Scientist: A binder has to pay for stripping water from a surface where nonpolar side chains and proline rings lie among charged groups. That is the problem at this site on a polymer-forming cytoskeletal protein from Methanomicrobiaceae.

The target sequence is: MKVFRDGNTFIAPAGSYFEGNVKINGDFVVPPLTHFWGVLDVAGNLELGPRSSVKSRVLCRNAVIGPHTEINGPLRASGDVTICDSAKIKTIEAAGDVILRPGVETGDVKSEGTIYVYGKVKSGKLFGRQVKVLRDPIQNPNPVSEDPRVPLRKDRSSSL

The starting minibinder, 82 residues long, is: DEDEDIPITEEELEALIDMIDRLGRRLLRAVRGNPELEREARRIFREFQRARRGDRRDRRRFFRFFLRIFDRFVRIFARLNQ

In silico complex, binder last:
């Protein structure tokens, strides 16, 4: 296993496959197309890049789980969780808020805070202090939420 | 056109761009005090910023290009830790 370090932040190299359990004693930045066959245990914040996968459970503080990722076990966060578009997660437990972007498929979601559901999501039961169903800001150019934890895509960002 | 390859989506490309932007800004702070690495990091960061404003029709080509930018940043981080 080879990761790069900058202070309290660890960075996986592109195109990595990790066959065993991975434990990171800090924050972890994971590029796209990175695959973990064991447990991913992150003491700090996790950024999981697009199309990455984890075959087992994920432990972390805060998480940003990229589009089209797959976590085949429970995601347990001691903070906030954002699940980006079309990610597939077995189950989610968070001590903070949970944001589910359009196309997400998950089992049961437990949050000690608010669960935000943006657009069409396939889920099991949602257990939170509140469950708020919101319009997808991308499909509605006048977004209702200004929550910085919810990534907003630019309107007409194309230079075509 | 490859039947078994899933095309890169706009969401995937934007997520990678956002990750690279955050990583690049962190790198620029980390290389302060090292003129050679600072110059190299700034050149790569400018190249990245110019590219993200370009035409994105060929998302797979742009995705691969941005992955290379990611790797170039990571190589500078590796040199800082020597």
């Amino acid at each position: 296993m080879k990761v790069f370090r900058d202070g309290n932040t660890f960075i996986a190299p592109a195109g990595s496959y990790f066959e065993g359990n991975v434990k990171i004693n800090g924050d972890f930045v994971v590029p796209p197309l990175t695959h973990f066959w064991g447990v991913l245990d992150v003491a700090g914040n996790l950024e999981l890049g697009p199309r990455s996968s984890v075959k087992s459970r994920v432990l972390c503080r805060n998480a940003v789980i990229g589009p089209h990722t797959e976590i085949n076990g429970p995601l347990r966060a001691s903070g906030d969780v954002t699940i980006c578009d079309s990610a597939k997660i077995k189950t989610i437990e968070a001590a903070g808020d949970v944001i589910l972007r359009p196309g997400v498929e998950t089992g049961d979601v437990k949050s000690e805070g608010t669960i935000y559901v943006y657009g069409k999501v396939k889920s099991g039961k949602l257990f939170g202090r509140q469950v708020k169903v919101l319009r997808d800001p991308i499909q509605n150019p006048n977004p209702v939420s200004e929550d910085p934890r919810v990534p907003l895509r630019k309107d007409r960002s194309s230079s075509l | 056109d490859e039947d078994e390859d899933i095309p890169i989506t706009e969401e995937e490309l934007e997520a990678l761009i956002d990750m690279i932007d955050r990583l690049g800004r962190r790198l620029l702070r980390a290389v302060r005090g090292n003129p050679e690495l600072e110059r190299e990091a700034r050149r790569i960061f400018r190249e990245f910023q110019r590219a993200r404003r370009g035409d994105r029709r060929d998302r797979r080509r742009f995705f691969r290009f941005f992955l290379r930018i990611f790797d170039r940043f990571v190589r500078i981080f590796a040199r800082l830790n020597q």

Colleague: The structures and binding effects here are all computed, so however reasonable they look, none is a measurement. Each mutant is compared with the baseline, the best design so far.

Scientist: What does E11N/V74I do, in the binder's first and third helices?

Colleague: It is predicted to bind far worse. Asn11 replaces a like-charge pairing with target Asp85 by a hydrogen bond, but gives up Glu11's salt bridge to target Arg153 and its contact with Pro67. Ile74 keeps target Phe4 and adds Ile11. The binder also shifts, and neither mutation can be blamed alone.

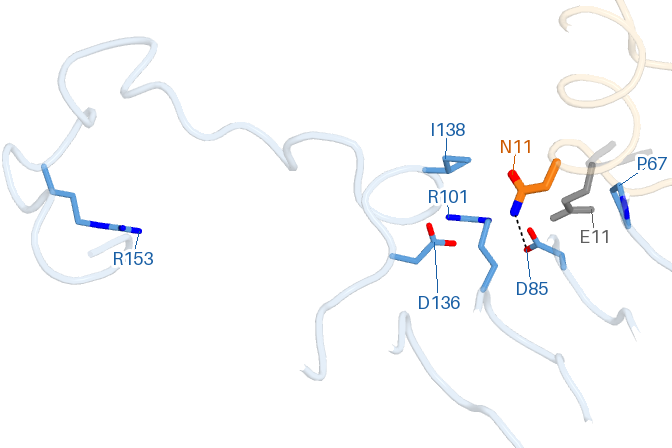
E11N, with the old side chain gray, the new one orange, and target residues including Pro67, Asp85 and Arg153 blue. Dashes in these pictures mark polar contacts in a single prediction; the text counts only contacts that most of the models share.

Scientist: And A15F, in the first helix?

Colleague: The predicted effect is strongly positive, and this becomes the baseline. Ala15 reaches only target Pro50 and Pro67. As the pose adjusts, Phe15 keeps both and extends to Glu47, Val64, Gly66 and Cys84. The ring probably buries a largely nonpolar patch that a methyl group cannot cover.

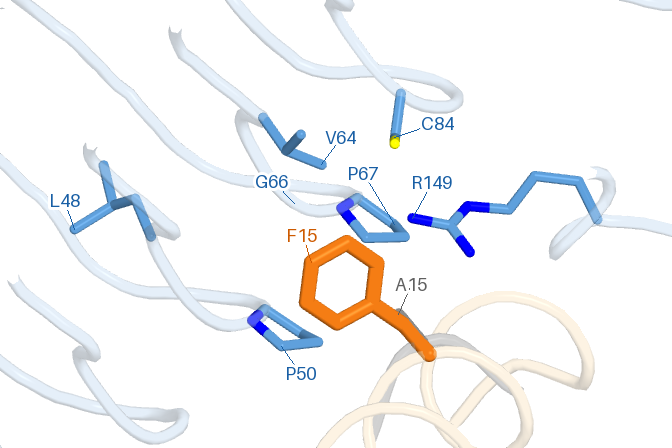
A15F with target residues including Pro50, Val64, Pro67 and Cys84.

Scientist: What about E10M?

Colleague: Predicted binding is about the same, so Glu10 stays. Neither side chain at this first-helix position keeps hold of the target.

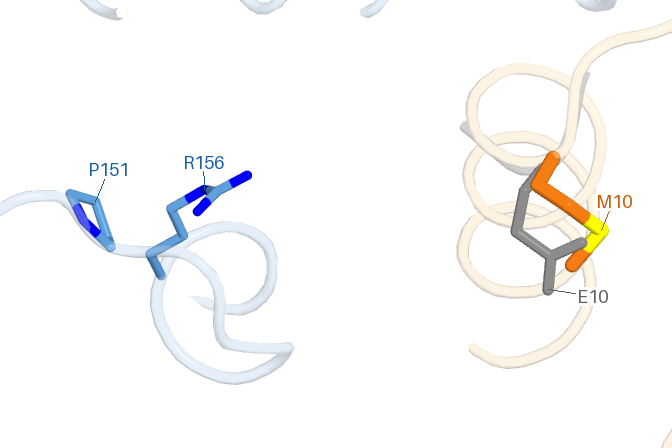
E10M with target Pro151 and Arg156.

Scientist: How does F63V fare, in the third helix?

Colleague: It underperforms badly in silico. Phe63 rests against target Pro32, whereas the shorter valine has no lasting contact and the binder moves. Aromatic faces pair well with proline rings, so this one may help seat the helix.

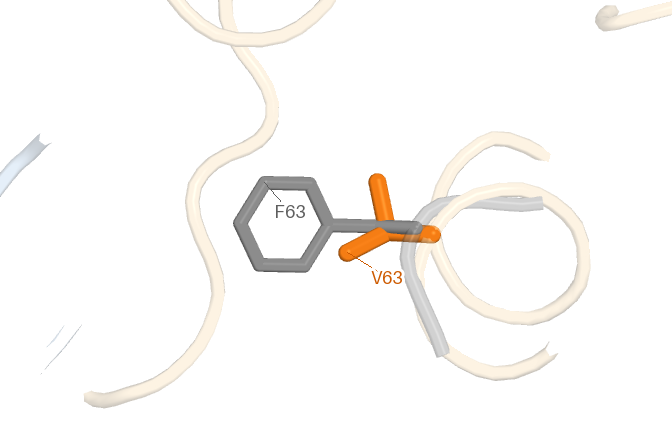
F63V, with the old binder superimposed on the new pose.

Scientist: What happens with D18S/M19F, both in the first helix?

Colleague: That mutant is predicted to bind much worse. Position 18 has no stable target contact either way. Met19 lies against target Val29, Val30 and Glu47, while Phe19 trades Glu47 for Pro31 in an altered pose. A rigid ring may fit less well than flexible methionine, though the serine could contribute too.

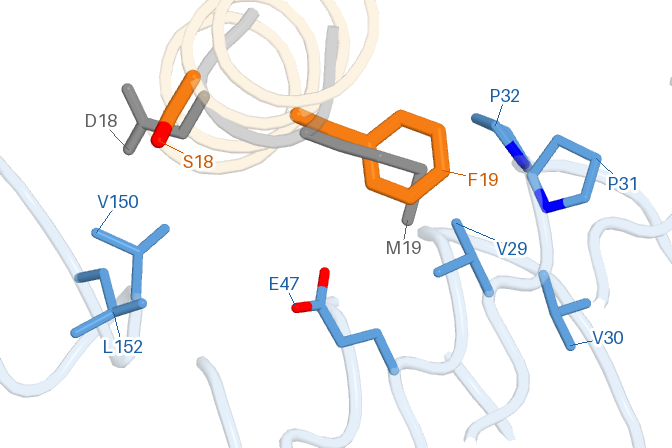
M19F and D18S with target residues including Val29, Val30, Pro31 and Glu47.

Scientist: And E14V?

Colleague: The predicted effect is neutral. Neither glutamate nor valine engages the target from this spot on the first helix, and the baseline stands.

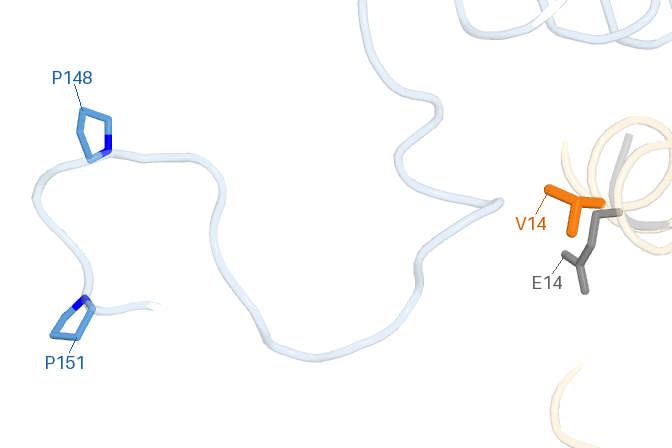
E14V with target Pro148 and Pro151.

Scientist: What of R61L, in the third helix?

Colleague: It performs much like the baseline in silico. Arg61 has no steady partner on the target, and leucine finds none.

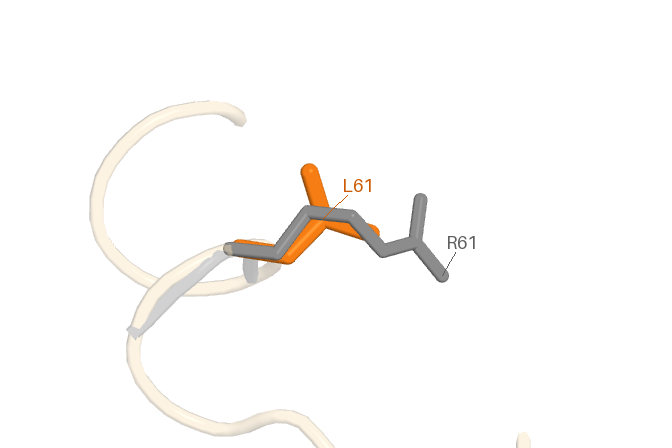
R61L, with the old binder overlaid on the new pose.

Scientist: What does F15Y do?

Colleague: It is predicted to bind worse. Tyrosine keeps the ring's contacts and adds a hydrogen bond to target Glu47. However, binder Met19 loses target Val29 and Val30, and binder Glu12 loses target Pro50. The new bond perhaps fails to repay the disturbed packing and the cost of dehydrating a hydroxyl. Phe15 stays.

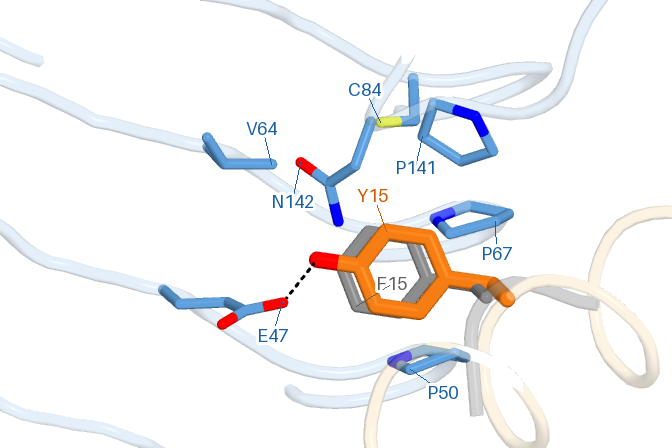
F15Y with target residues including Glu47, Pro50, Val64 and Pro67.

Scientist: How about D18Y/F63N?

Colleague: The predicted effect is strongly negative. Tyr18 only grazes target Glu47, and Asn63 loses target Pro32. The binder shifts, separating its Phe15 from target Glu47 and its Met19 from target Val29 and Val30. Given F63V, losing the ring at 63 is a plausible cause, although Tyr18 is not tested alone.

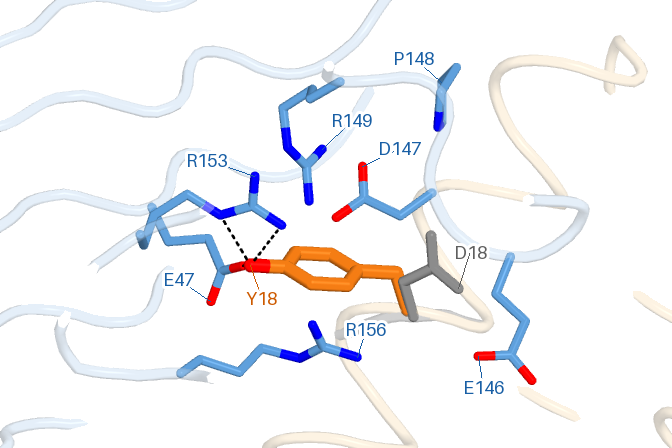
D18Y with target residues including Glu47, Arg149 and Arg153.

Scientist: And I6D/F15E?

Colleague: It underperforms by a wide margin in silico. In the binder's opening loop, Asp6 loses the packing and backbone hydrogen bond that Ile6 makes with target Arg51. Glu15 retains only target Pro50 and Pro67, and the pose changes. A carboxylate probably suits this nonpolar patch poorly, especially near target Glu47, but either mutation could be costly.

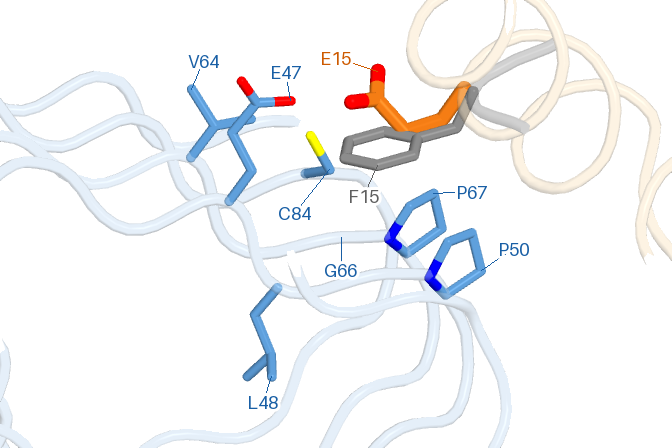
F15E with target residues including Glu47, Pro50, Val64 and Pro67.

Scientist: What comes of L16I/V31A, in the first helix?

Colleague: Predicted binding hardly changes. Isoleucine meets target Pro32 as leucine does, and binder position 31 has no persistent target contact before or after. Neither mutation is kept.

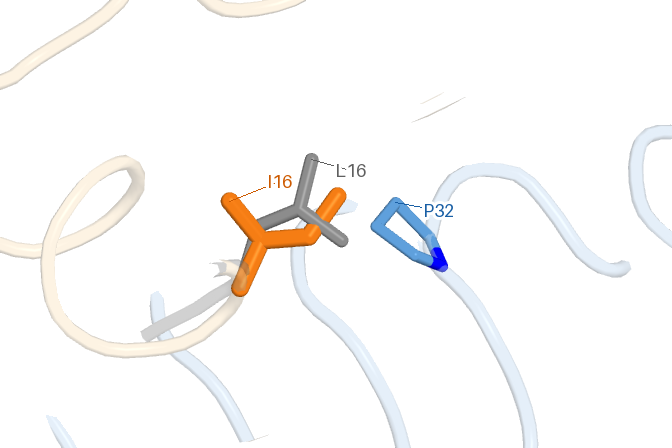
L16I with target Pro32.

Scientist: And E4Y/F70Y, in the opening loop and third helix?

Colleague: This mutant outperforms the baseline in silico, so both mutations join Phe15 in the new baseline. Tyr4 reaches target Leu33, where Glu4 has no steady contact. Tyr70 keeps target Pro31, exchanges Ile11 for Pro13, and hydrogen-bonds to the backbone of Ala12. Binder Met19 also gains target Pro31, and binder Val74 gains target Pro13. The hydroxyl at 70 may anchor its ring, but this pair alone cannot assign the credit.

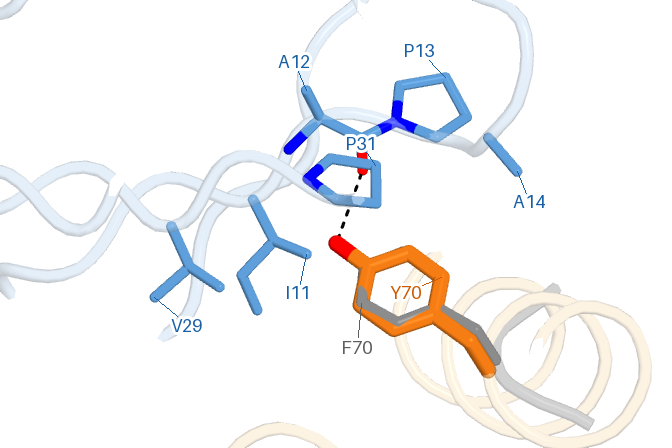
F70Y with target residues including Ile11, Ala12, Pro13 and Pro31.

Scientist: What does F15D/N81M do?

Colleague: It is predicted to bind far worse. Asp15 forms a salt bridge with target Arg156 and touches Arg153, but of the ring's former partners it keeps only Pro50 and Pro67. At the end of the third helix, Met81 touches target Arg5 without Asn81's hydrogen bond to that residue's backbone. The new charge pair apparently cannot offset these combined losses.

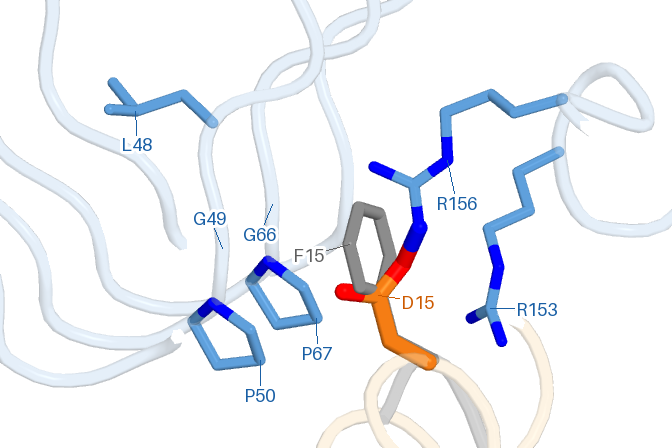
F15D with target residues including Pro50, Pro67, Arg153 and Arg156.

Scientist: How does Y70F/A78K compare?

Colleague: The predicted effect is negative. Phe70 returns to target Ile11, losing Pro13 and the bond to Ala12, while Lys78 touches target Phe4 as alanine does. Binder Tyr4 and Met19 also lose target Leu33 and Pro31, respectively. This fits a useful role for the Tyr70 hydroxyl, though placing lysine beside a nonpolar ring may carry its own cost.

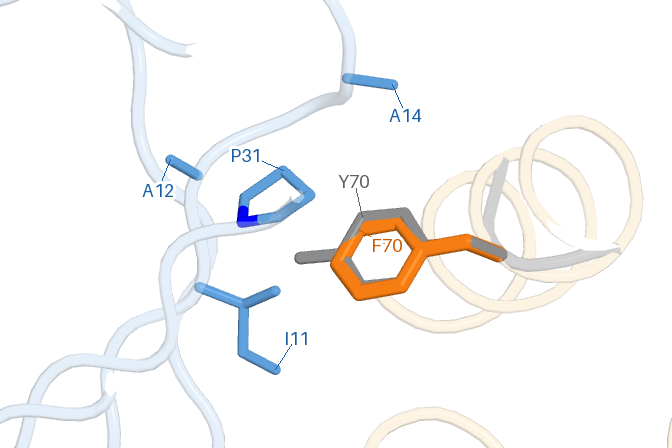
Y70F, with the old binder overlaid on the new pose, beside target Ile11, Ala12, Ala14 and Pro31.

Scientist: And Y4A/E12D?

Colleague: It roughly ties in silico, leaving the baseline in place. Ala4 loses target Leu33, and binder Asp3 and Ile6 lose backbone bonds to target Arg51. Asp12 keeps the salt bridge to Arg51 and hydrogen-bonds to target His68, though it no longer reaches Pro67. Tyr4 thus looks dispensable, which points toward Tyr70 for the earlier gain, unless Asp12 is compensating.

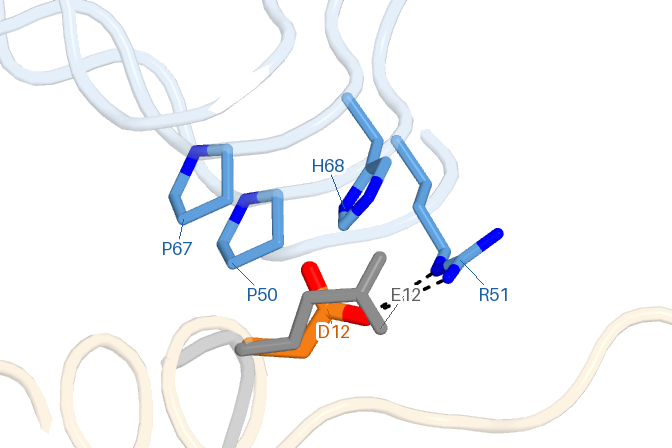
E12D with target Pro50, Arg51, Pro67 and His68.

Scientist: What about E14L?

Colleague: There is no appreciable predicted effect. Like valine and glutamate here, leucine makes no sustained target contact. Binder Asp3 loses its backbone bond to target Arg51 without evident penalty.

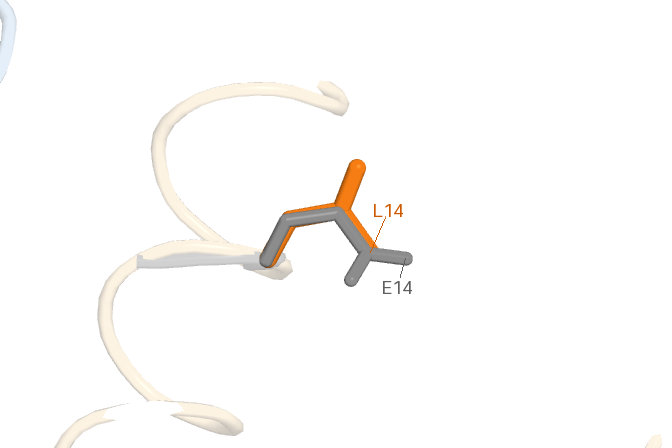
E14L on the binder.

Scientist: And I8V, in the opening loop?

Colleague: It is predicted to bind about equally well. Both side chains merely brush target Arg51. Binder Tyr4 slips off target Leu33, again suggesting that this contact matters little.

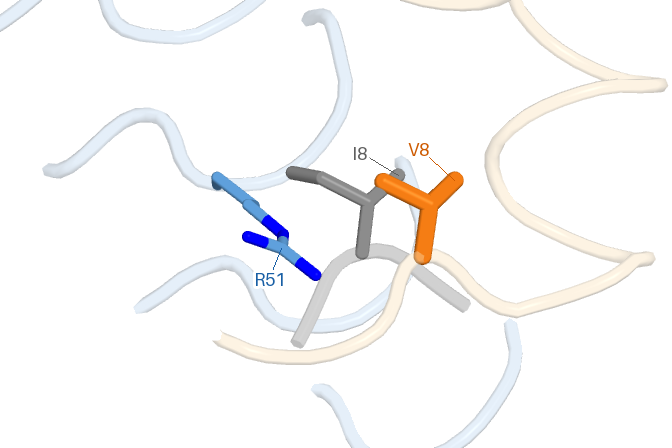
I8V with target Arg51.

Scientist: What does Y4F/A30S do?

Colleague: It comes out level in silico and is not kept. The binder's new Phe4 still lies against target Leu33, and Ser30, in the first helix, turns a marginal contact with target Asp6 into a hydrogen bond. Binder Asp3 meanwhile loses target Leu33 and Arg51. These changes may be minor or may cancel.

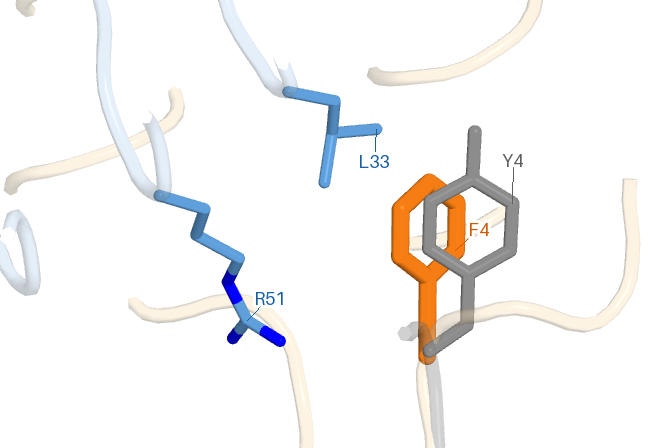
Y4F with target Leu33 and Arg51.

Scientist: Which design is best overall?

Colleague: The one carrying E4Y/A15F/F70Y. It is predicted to bind far better than the start, and its interface is modelled with confidence.

Its sequence is: DEDYDIPITEEELEFLIDMIDRLGRRLLRAVRGNPELEREARRIFREFQRARRGDRRDRRRFFRFFLRIYDRFVRIFARLNQ

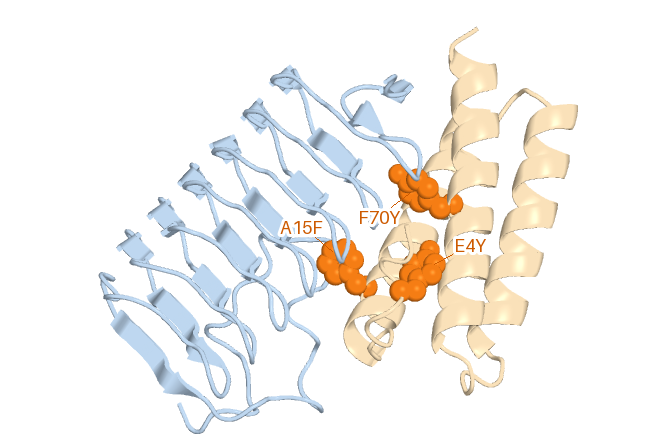
The final complex, with the target pale blue, the binder pale orange and the side chains of E4Y/A15F/F70Y as orange spheres.

Scientist: So what does this target want from a binder?

Colleague: The predictions favor aromatic rings against its proline-bearing loops. The clearest cases are binder Phe15, on the patch around target Pro50, Val64 and Pro67, and binder Phe63, on target Pro32. Tyrosine seems preferred at 70, where it touches target Pro13 and Pro31 and bonds to the Ala12 backbone, although that evidence comes from paired mutations.

Around these rings, the modelled interface keeps flexible Met19 against target Val29 and Val30, an aliphatic residue at 16 against target Pro32, and an acid at 12 paired with target Arg51. Binder Arg22 and Arg26 form salt bridges to target Glu47 and Asp6, respectively, though no mutant tests them.

The predictions argue against alanine or tyrosine at 15 and against removing the ring at 63. Acids at 15 and phenylalanine at 19 also appear in poor mutants, each alongside another mutation. Changes at binder positions 8, 10, 14 and 61 offer little, and an extra hydrogen bond or salt bridge seems a poor trade when the central packing suffers.